Nanobody designs against a TadG-like protein from Arthrobacter

The target was a putative Flp pilus-assembly TadG-like N-terminal domain-containing protein from an unclassified Arthrobacter, possibly just one domain of it. Its site combined a helical surface, partly acidic and partly hydrophobic, with a neighbouring loop. All structures here were computed, so every effect on binding should be read as a prediction.

Target sequence: MLVVTVVLAVSSVYIGHKKLLSVADGAALAAADTYSIDVDSGGTTTPLPSLQDARVEESASGYLVATGAAARFDQLTVDPATGTADGRTARVVLTAVVRPPIVNFLVPDGIPIVVQADARAQLVR

Starting nanobody: QVQLVESGGGLVQAGGSLRLSCAASGYTSSIYAMGWFRQAPGKEREGVAAMILRSGFTLYADSVKGRFTISRDKGKNTVYLQMDSLKPEDTATYYCAASPGFPYGDNYDHWGQGTQVTVSS

Predicted complex (target, then binder):
Amino acid sequence: MLVVTVVLAVSSVYIGHKKLLSVADGAALAAADTYSIDVDSGGTTTPLPSLQDARVEESASGYLVATGAAARFDQLTVDPATGTADGRTARVVLTAVVRPPIVNFLVPDGIPIVVQADARAQLVR
Amino acid sequence: QVQLVESGGGLVQAGGSLRLSCAASGYTSSIYAMGWFRQAPGKEREGVAAMILRSGFTLYADSVKGRFTISRDKGKNTVYLQMDSLKPEDTATYYCAASPGFPYGDNYDHWGQGTQVTVSS
Repeated sequence: MLVVTVVLAVSSVYIGHKKLLSVADGAALAAADTYSIDVDSGGTTTPLPSLQDARVEESASGYLVATGAAARFDQLTVDPATGTADGRTARVVLTAVVRPPIVNFLVPDGIPIVVQADARAQLVR
Repeated sequence: QVQLVESGGGLVQAGGSLRLSCAASGYTSSIYAMGWFRQAPGKEREGVAAMILRSGFTLYADSVKGRFTISRDKGKNTVYLQMDSLKPEDTATYYCAASPGFPYGDNYDHWGQGTQVTVSS
């Protein structure tokens, strides 16, 4: 009985983690498409894609709105680690809480999950 | 443990402006987002505007986009709703709410008592 309960709880967390990761993947792809093009005022340099932390976070948040992801997860947040370290790769880090039915009375705050997805900004599709 | 106090409501003529304030107190470190809701008599409560406090990300209902602006004071737990170009259909009780997560659906766990906004023709 106890072993079955633990397996069901772990399975629920695993499924929740996979579902949240799928959302993070989509958010990272959307954020990678928000690159700005580095062009000086005179227009003399070849444009290069460039990402900024604030744009990545804003795009990830917009993706969550557009897809309705917050309605599918409890306490969904965009983690402060979201952004870009190199200006070329969008990193989206999402957190949420999973509440497996069987263990929710034992863990009333739920079980936290964290996922990370990366997507590279590119000019050519 | 979080308390929200709205202020700034009142009576205003159509086309006028009001600024609502919501001050959060208590255990405010748990707040990820704050938002404004409104409920007119005979209607369901609807979301008006929301902000993720750390990033400044904002959301608006289509009916208020371009007329209402949500903002906050840096370093304070106070958000504002600037309401411009008010219409009689904006008449409602306005509620401030706080959420430990993304400002959507039923994620809001703390609510203010509301402030009345009345827009006359």

Residues are numbered sequentially along each chain, without an antibody numbering scheme. The nanobody met the target through its three binding loops, CDR1, CDR2 and CDR3. Each design was built on and compared with the best so far, called the incumbent.

The first design carried Y32F in CDR1. The binder's Y32 rested on target T77 and hydrogen-bonded to the backbone of V78. This design was predicted to bind far worse, and no reliable complex emerged. Phenylalanine keeps the ring but lacks the hydroxyl, which suggests that the hydrogen bond helped hold this pose.

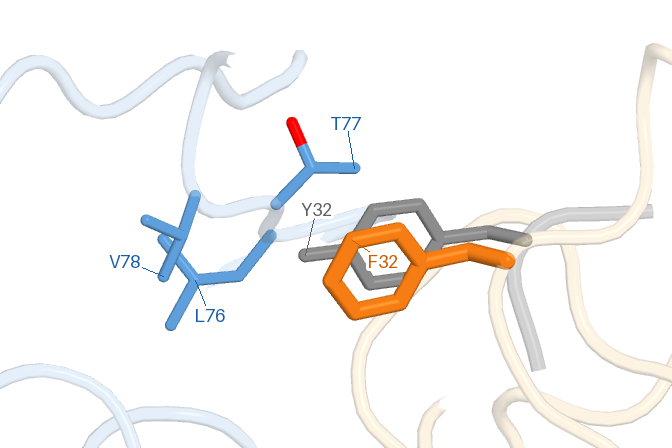
Y32F beside target L76, T77 and V78, with the old side chain in gray, the new one in orange and target residues in blue. These views use one predicted model apiece and draw its polar contacts as dashes; a bond that most other predictions lack is treated as absent in the text.

Next came R54N+F102L. In CDR2, R54 formed a salt bridge with target E57, hydrogen-bonded to the V78 backbone and touched P80. In CDR3, F102 lay against target S61, L64, V65, A70 and L76, and paired its backbone with that of L76. The predicted effect was negative. N54 made no lasting contact, while L102 kept the backbone bond and the packing on L64, A70 and L76 but lost S61 and V65. Either the missing charge or the smaller hydrophobic side chain could have been responsible.

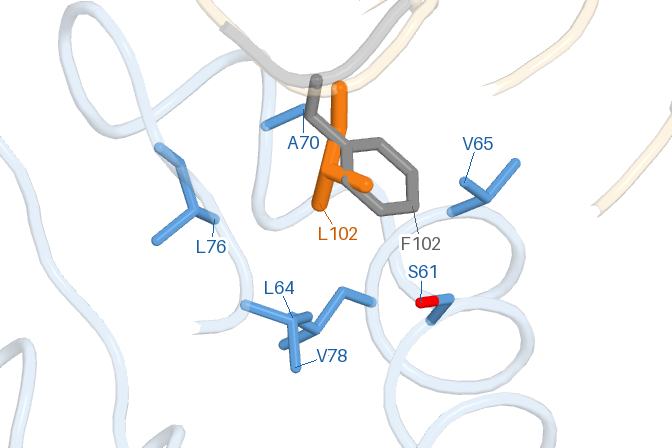
F102L among target S61, L64, V65, A70, L76 and V78.

Y32F+F57S paired the removal of the hydroxyl near target V78 with a replacement in CDR2, where F57 covered the target helix at E58, S61, G62 and V65. The pair was predicted to destabilize the complex severely, and its placement was uncertain. Since Y32F alone had done the same, this said little about serine.

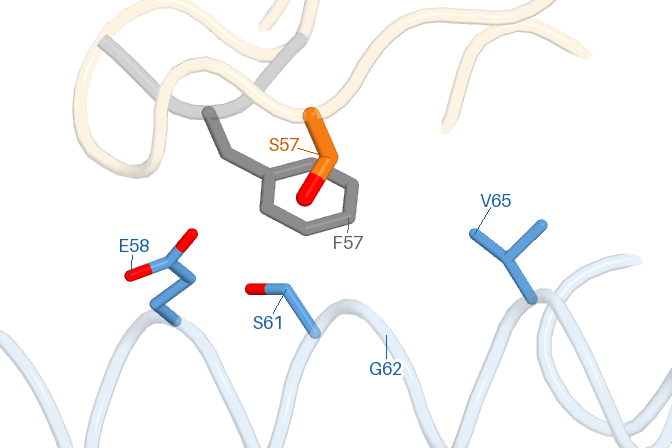
F57S facing target E58, S61, G62 and V65.

S55Y+F57D altered S55, which touched target E57, and the F57 ring lying on the helix. Predicted binding was much worse, with no dependable pose. Aspartate would bring negative charge near target E57 and E58, and tyrosine might crowd the helix, but the two effects could not be separated.

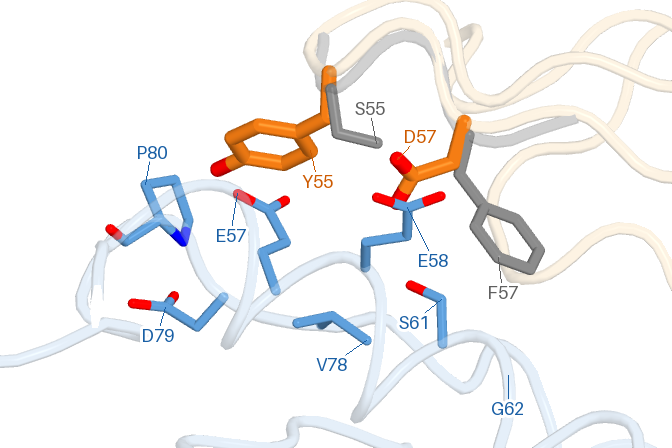
S55Y+F57D laid onto the incumbent's pose, near target E57, E58, S61 and G62.

F102Y added a hydroxyl to the ring nestled among target L64, V65, A70 and L76. The predicted effect was strongly negative, and the binder could not be placed with confidence. This largely nonpolar patch probably offered neither room nor a partner for the hydroxyl.

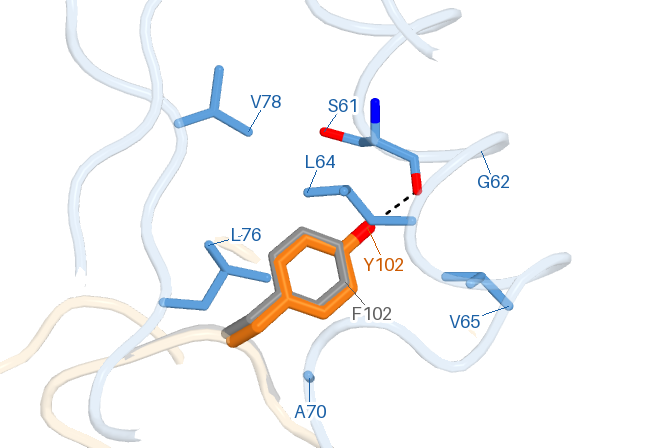
F102Y with target S61, L64, V65, A70, L76 and V78.

Y32I put a branched aliphatic side chain in place of the tyrosine that touched target T77 and bonded to V78. It was predicted to bind far worse and gave no trustworthy pose. Like phenylalanine, isoleucine has no side-chain group that could make that bond.

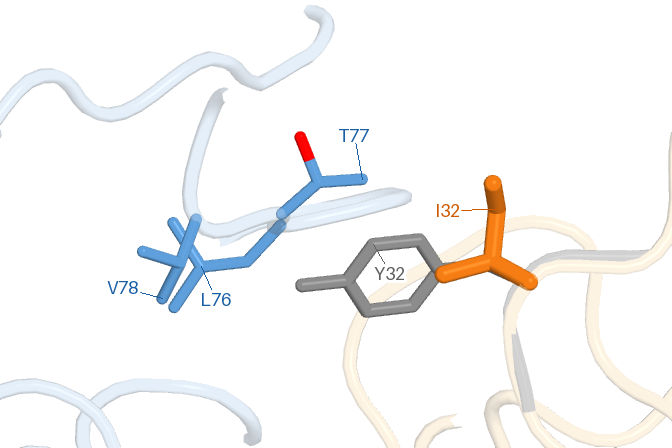
Y32I laid onto the incumbent's pose, beside target L76, T77 and V78.

Y32H+R54K changed the residues that hydrogen-bonded to the target's V78 backbone, with R54 also pairing with E57. A large destabilization was predicted, and the docking was unresolved. Both replacements can donate hydrogen bonds, but their shorter reach may not have suited the original geometry.

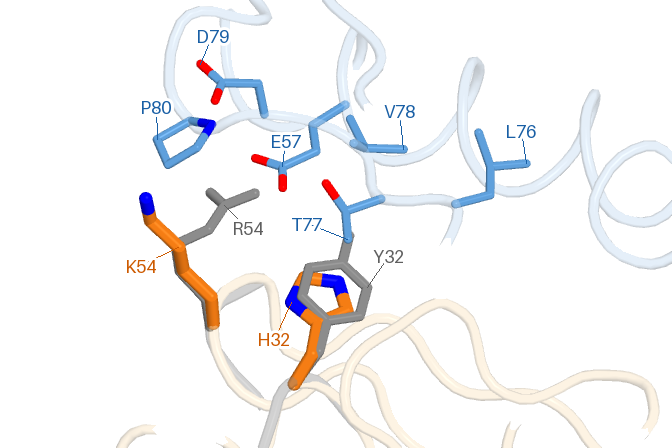
Y32H+R54K laid onto the incumbent's pose, near target E57, T77, V78 and P80.

Y32R offered a long, charged side chain where tyrosine had met target T77 and V78. The predicted effect was again strongly negative, without a credible pose. A hydrogen-bond donor was apparently not enough, and the rigid ring may have been needed to position it.

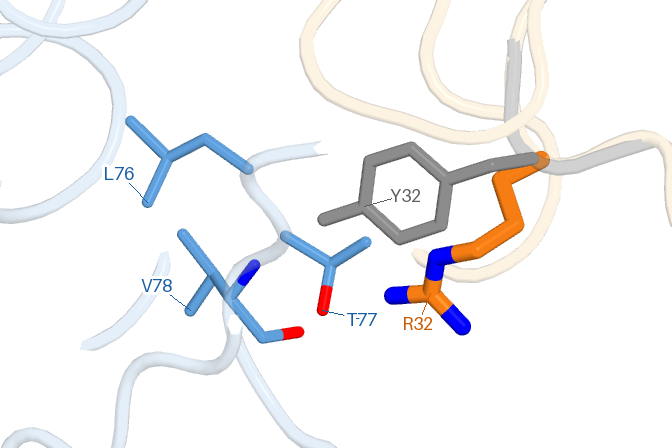
Y32R laid onto the incumbent's pose, beside target L76, T77 and V78.

G101W enlarged a CDR3 glycine that only grazed target Q75, L76 and T77. This design was predicted to bind better and became the incumbent. W101 packed against Q75, while the neighbouring F102 gained target V78 and lost A70. The broad indole probably covered loop surface that glycine had left open, and it may also have restrained CDR3.

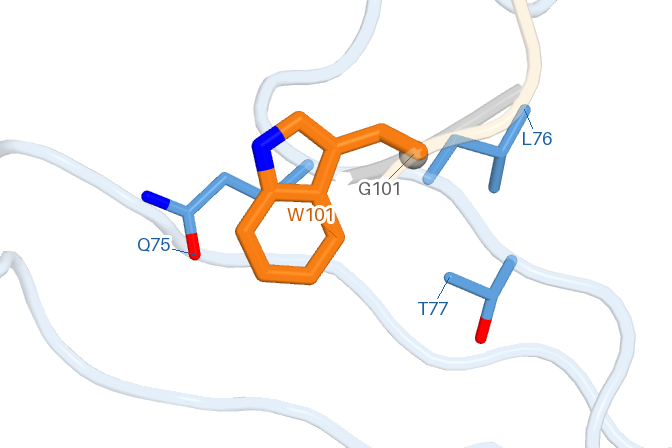
G101W alongside target Q75, L76 and T77.

With W101 carried forward, I52P+D106S changed a CDR2 residue and a CDR3 residue, neither in steady contact with the target. The pair was predicted to destabilize the complex greatly. P52 and S106 made no persistent contacts either, so the interface did not explain the result. A change in loop shape was one possibility.

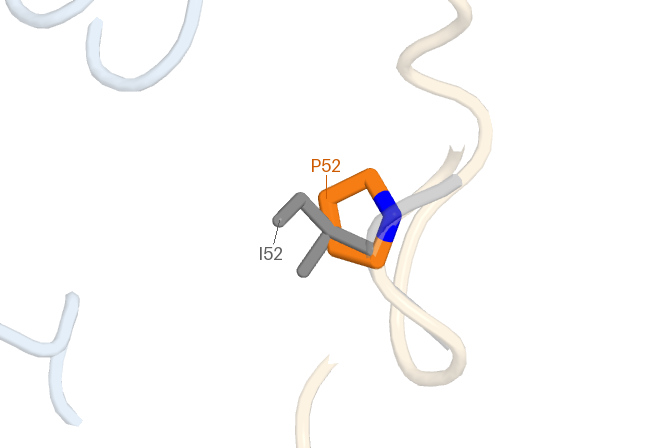
I52P, with no target residue close enough to be drawn.

N107G removed another CDR3 side chain that had no regular contact with the target. The design was predicted to bind worse. G107 also stayed out of contact, leaving no direct explanation, although glycine may have made the loop more flexible and costlier to order.

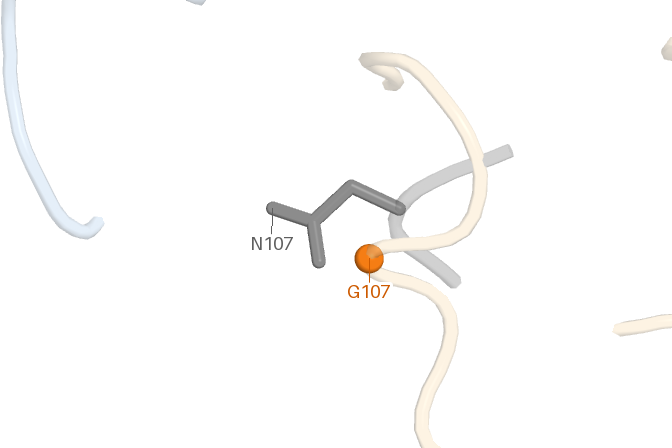
N107G, with no target residue near enough to be shown.

Y32H was then tried alone on the W101 incumbent, where tyrosine still touched target T77 and bonded to V78. The predicted effect was negative. H32 packed on T77 and V78 without making the hydrogen bond, and the binder's R54 lost its own bond to V78, while S55 gained one to target S61. Histidine seemed able to supply ring packing but not tyrosine's reach to the backbone.

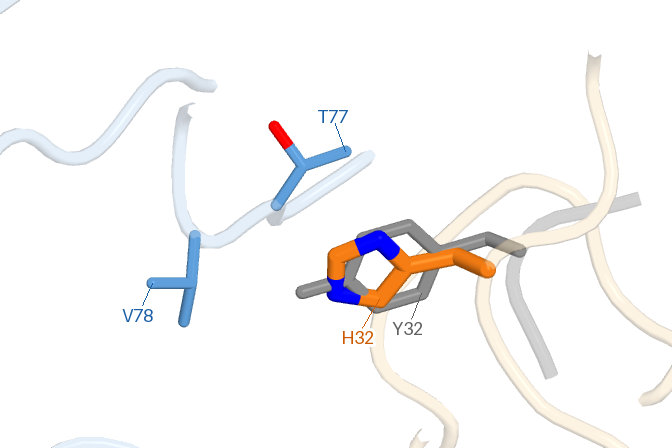
Y32H next to target T77 and V78.

F57Q+P100A replaced the ring over target E58, S61, G62 and V65, along with a CDR3 proline that just brushed T77. It was predicted to bind much worse, and no convincing pose was found. Target G62 has no side chain, so it probably left a flat spot better suited to a ring than to glutamine. Losing the stiffness of proline could also have contributed.

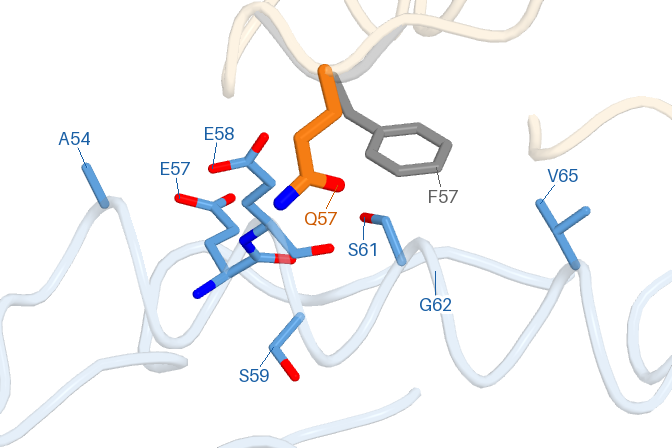
F57Q laid onto the incumbent's pose, over target E57, E58, S61, G62 and V65.

Y32L substituted leucine for the tyrosine held against target T77 and V78. The replacement was predicted to destabilize the complex sharply, leaving the binder's position in doubt. Taken together, the variants here suggested that this pose relied on both the ring and its hydroxyl.

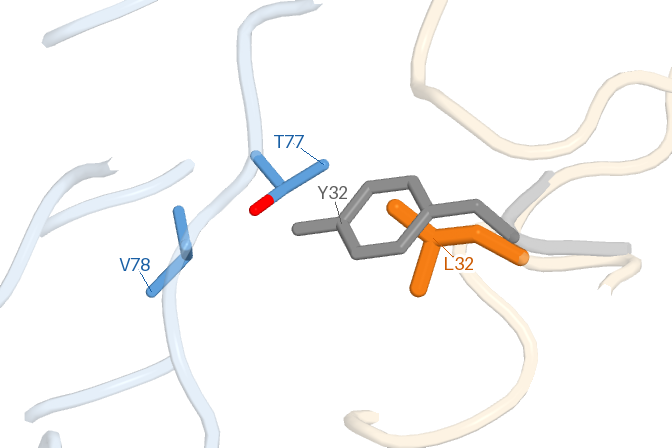
Y32L laid onto the incumbent's pose, beside target T77 and V78.

R54Y+Y104L changed the arginine that engaged target E57, V78 and P80, and a CDR3 tyrosine resting on target A70 and A71. The predicted effect was strongly negative, with no reliable docking. Tyrosine could not have kept the salt bridge, a plausible cause, though neither replacement was tested alone.

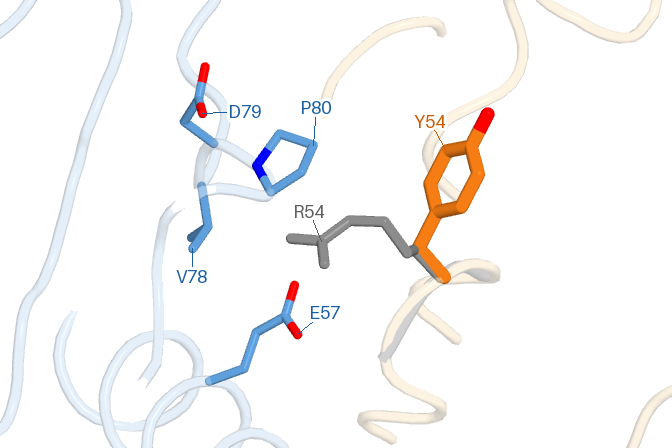
R54Y laid onto the incumbent's pose, near target E57, V78, D79 and P80.

W101H+F102M altered the tryptophan on target Q75 and the phenylalanine on S61, L64, V65, L76 and V78. Predicted binding was essentially unchanged, and the incumbent stayed. H101 touched Q75 and T77, while M102 packed on L64, A70 and L76 and kept the backbone bond to L76. The binder's S55 also gained a hydrogen bond to target S61. A smaller ring and a flexible hydrophobic side chain seemed adequate together, although a gain could have masked a loss.

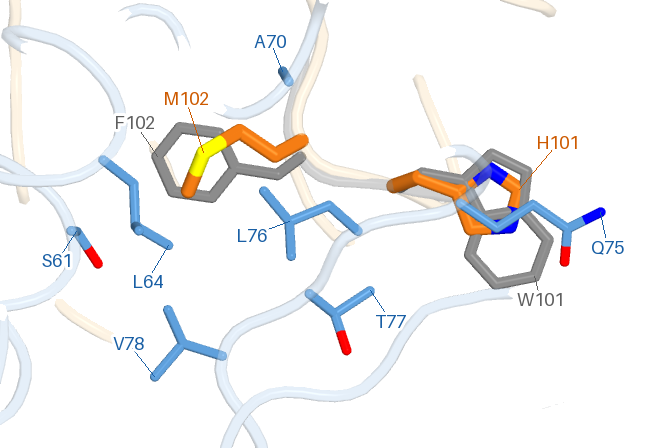
W101H+F102M with target L64, A70, Q75, L76 and T77.

I52P+Y104L combined replacements previously seen with other partners. I52 had no steady target contact, and Y104 rested on target A70 and A71. The pair was predicted to stabilize the complex, making this the new incumbent. The pose shifted, bringing P52 against target E57. L104 now packed on L64, A70 and L76 and paired backbones with L76, a role F102 had held before. Y32 left T77 for P80, both Y32 and R54 lost their bonds to V78, and R54 packed along D53 and E57.

Leucine probably fitted the hydrophobic patch while proline favored a compatible CDR2 shape, but neither could be credited alone. Both had appeared in designs predicted to bind far worse, so a poor result for a pair had not ruled out its members.

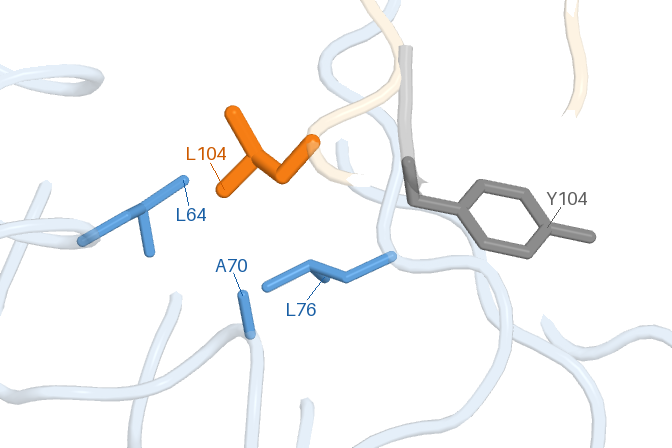
Y104L by target L64, A70 and L76, with the earlier binder laid onto the new pose.

The best design overall was I52P+G101W+Y104L. It was predicted to bind far better than the start, and its modelled interface was confident.

Final nanobody: QVQLVESGGGLVQAGGSLRLSCAASGYTSSIYAMGWFRQAPGKEREGVAAMPLRSGFTLYADSVKGRFTISRDKGKNTVYLQMDSLKPEDTATYYCAASPWFPLGDNYDHWGQGTQVTVSS

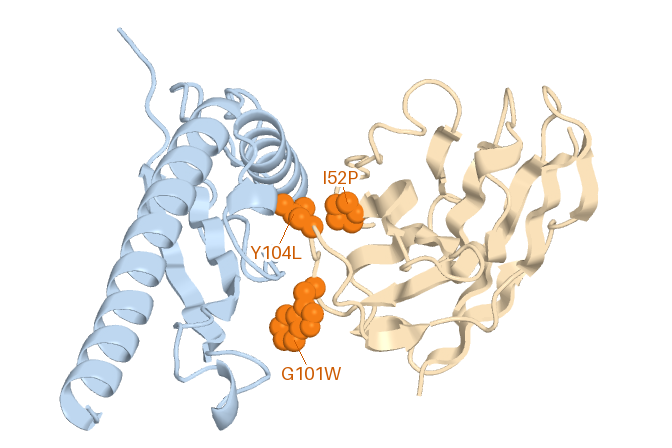
The final complex, with the target in pale blue, the binder in pale orange and the side chains that differ from the start as orange spheres.

The predictions favored a nonpolar side chain on the target patch formed by L64, A70 and L76, supplied first by binder F102 and finally by L104. They also favored backbone pairing with the target loop, where L104 ended up bonded to L76 and F102 to V78. A ring at binder position 101 suited that loop, with W101 finally resting on T77 and N107 hydrogen-bonding to the same residue.

On the target helix, the favored designs kept the aromatic F57 over S61, G62 and V65, with L59 also on V65. Near the acidic D53, E57 and E58 they had the compact P52, the small polar S55 and the long, basic R54, which finally bonded to the backbone of target T82. Tyrosine was preferred at binder position 32, although its alternatives were tested only before the shift moved it onto target E57 and P80.

The predictions argued against replacing Y32, putting tyrosine at 102 in the original pose, or putting glycine at 107. They also disfavored polar or acidic residues at 57 and the loss of R54, though that evidence came only from combined replacements.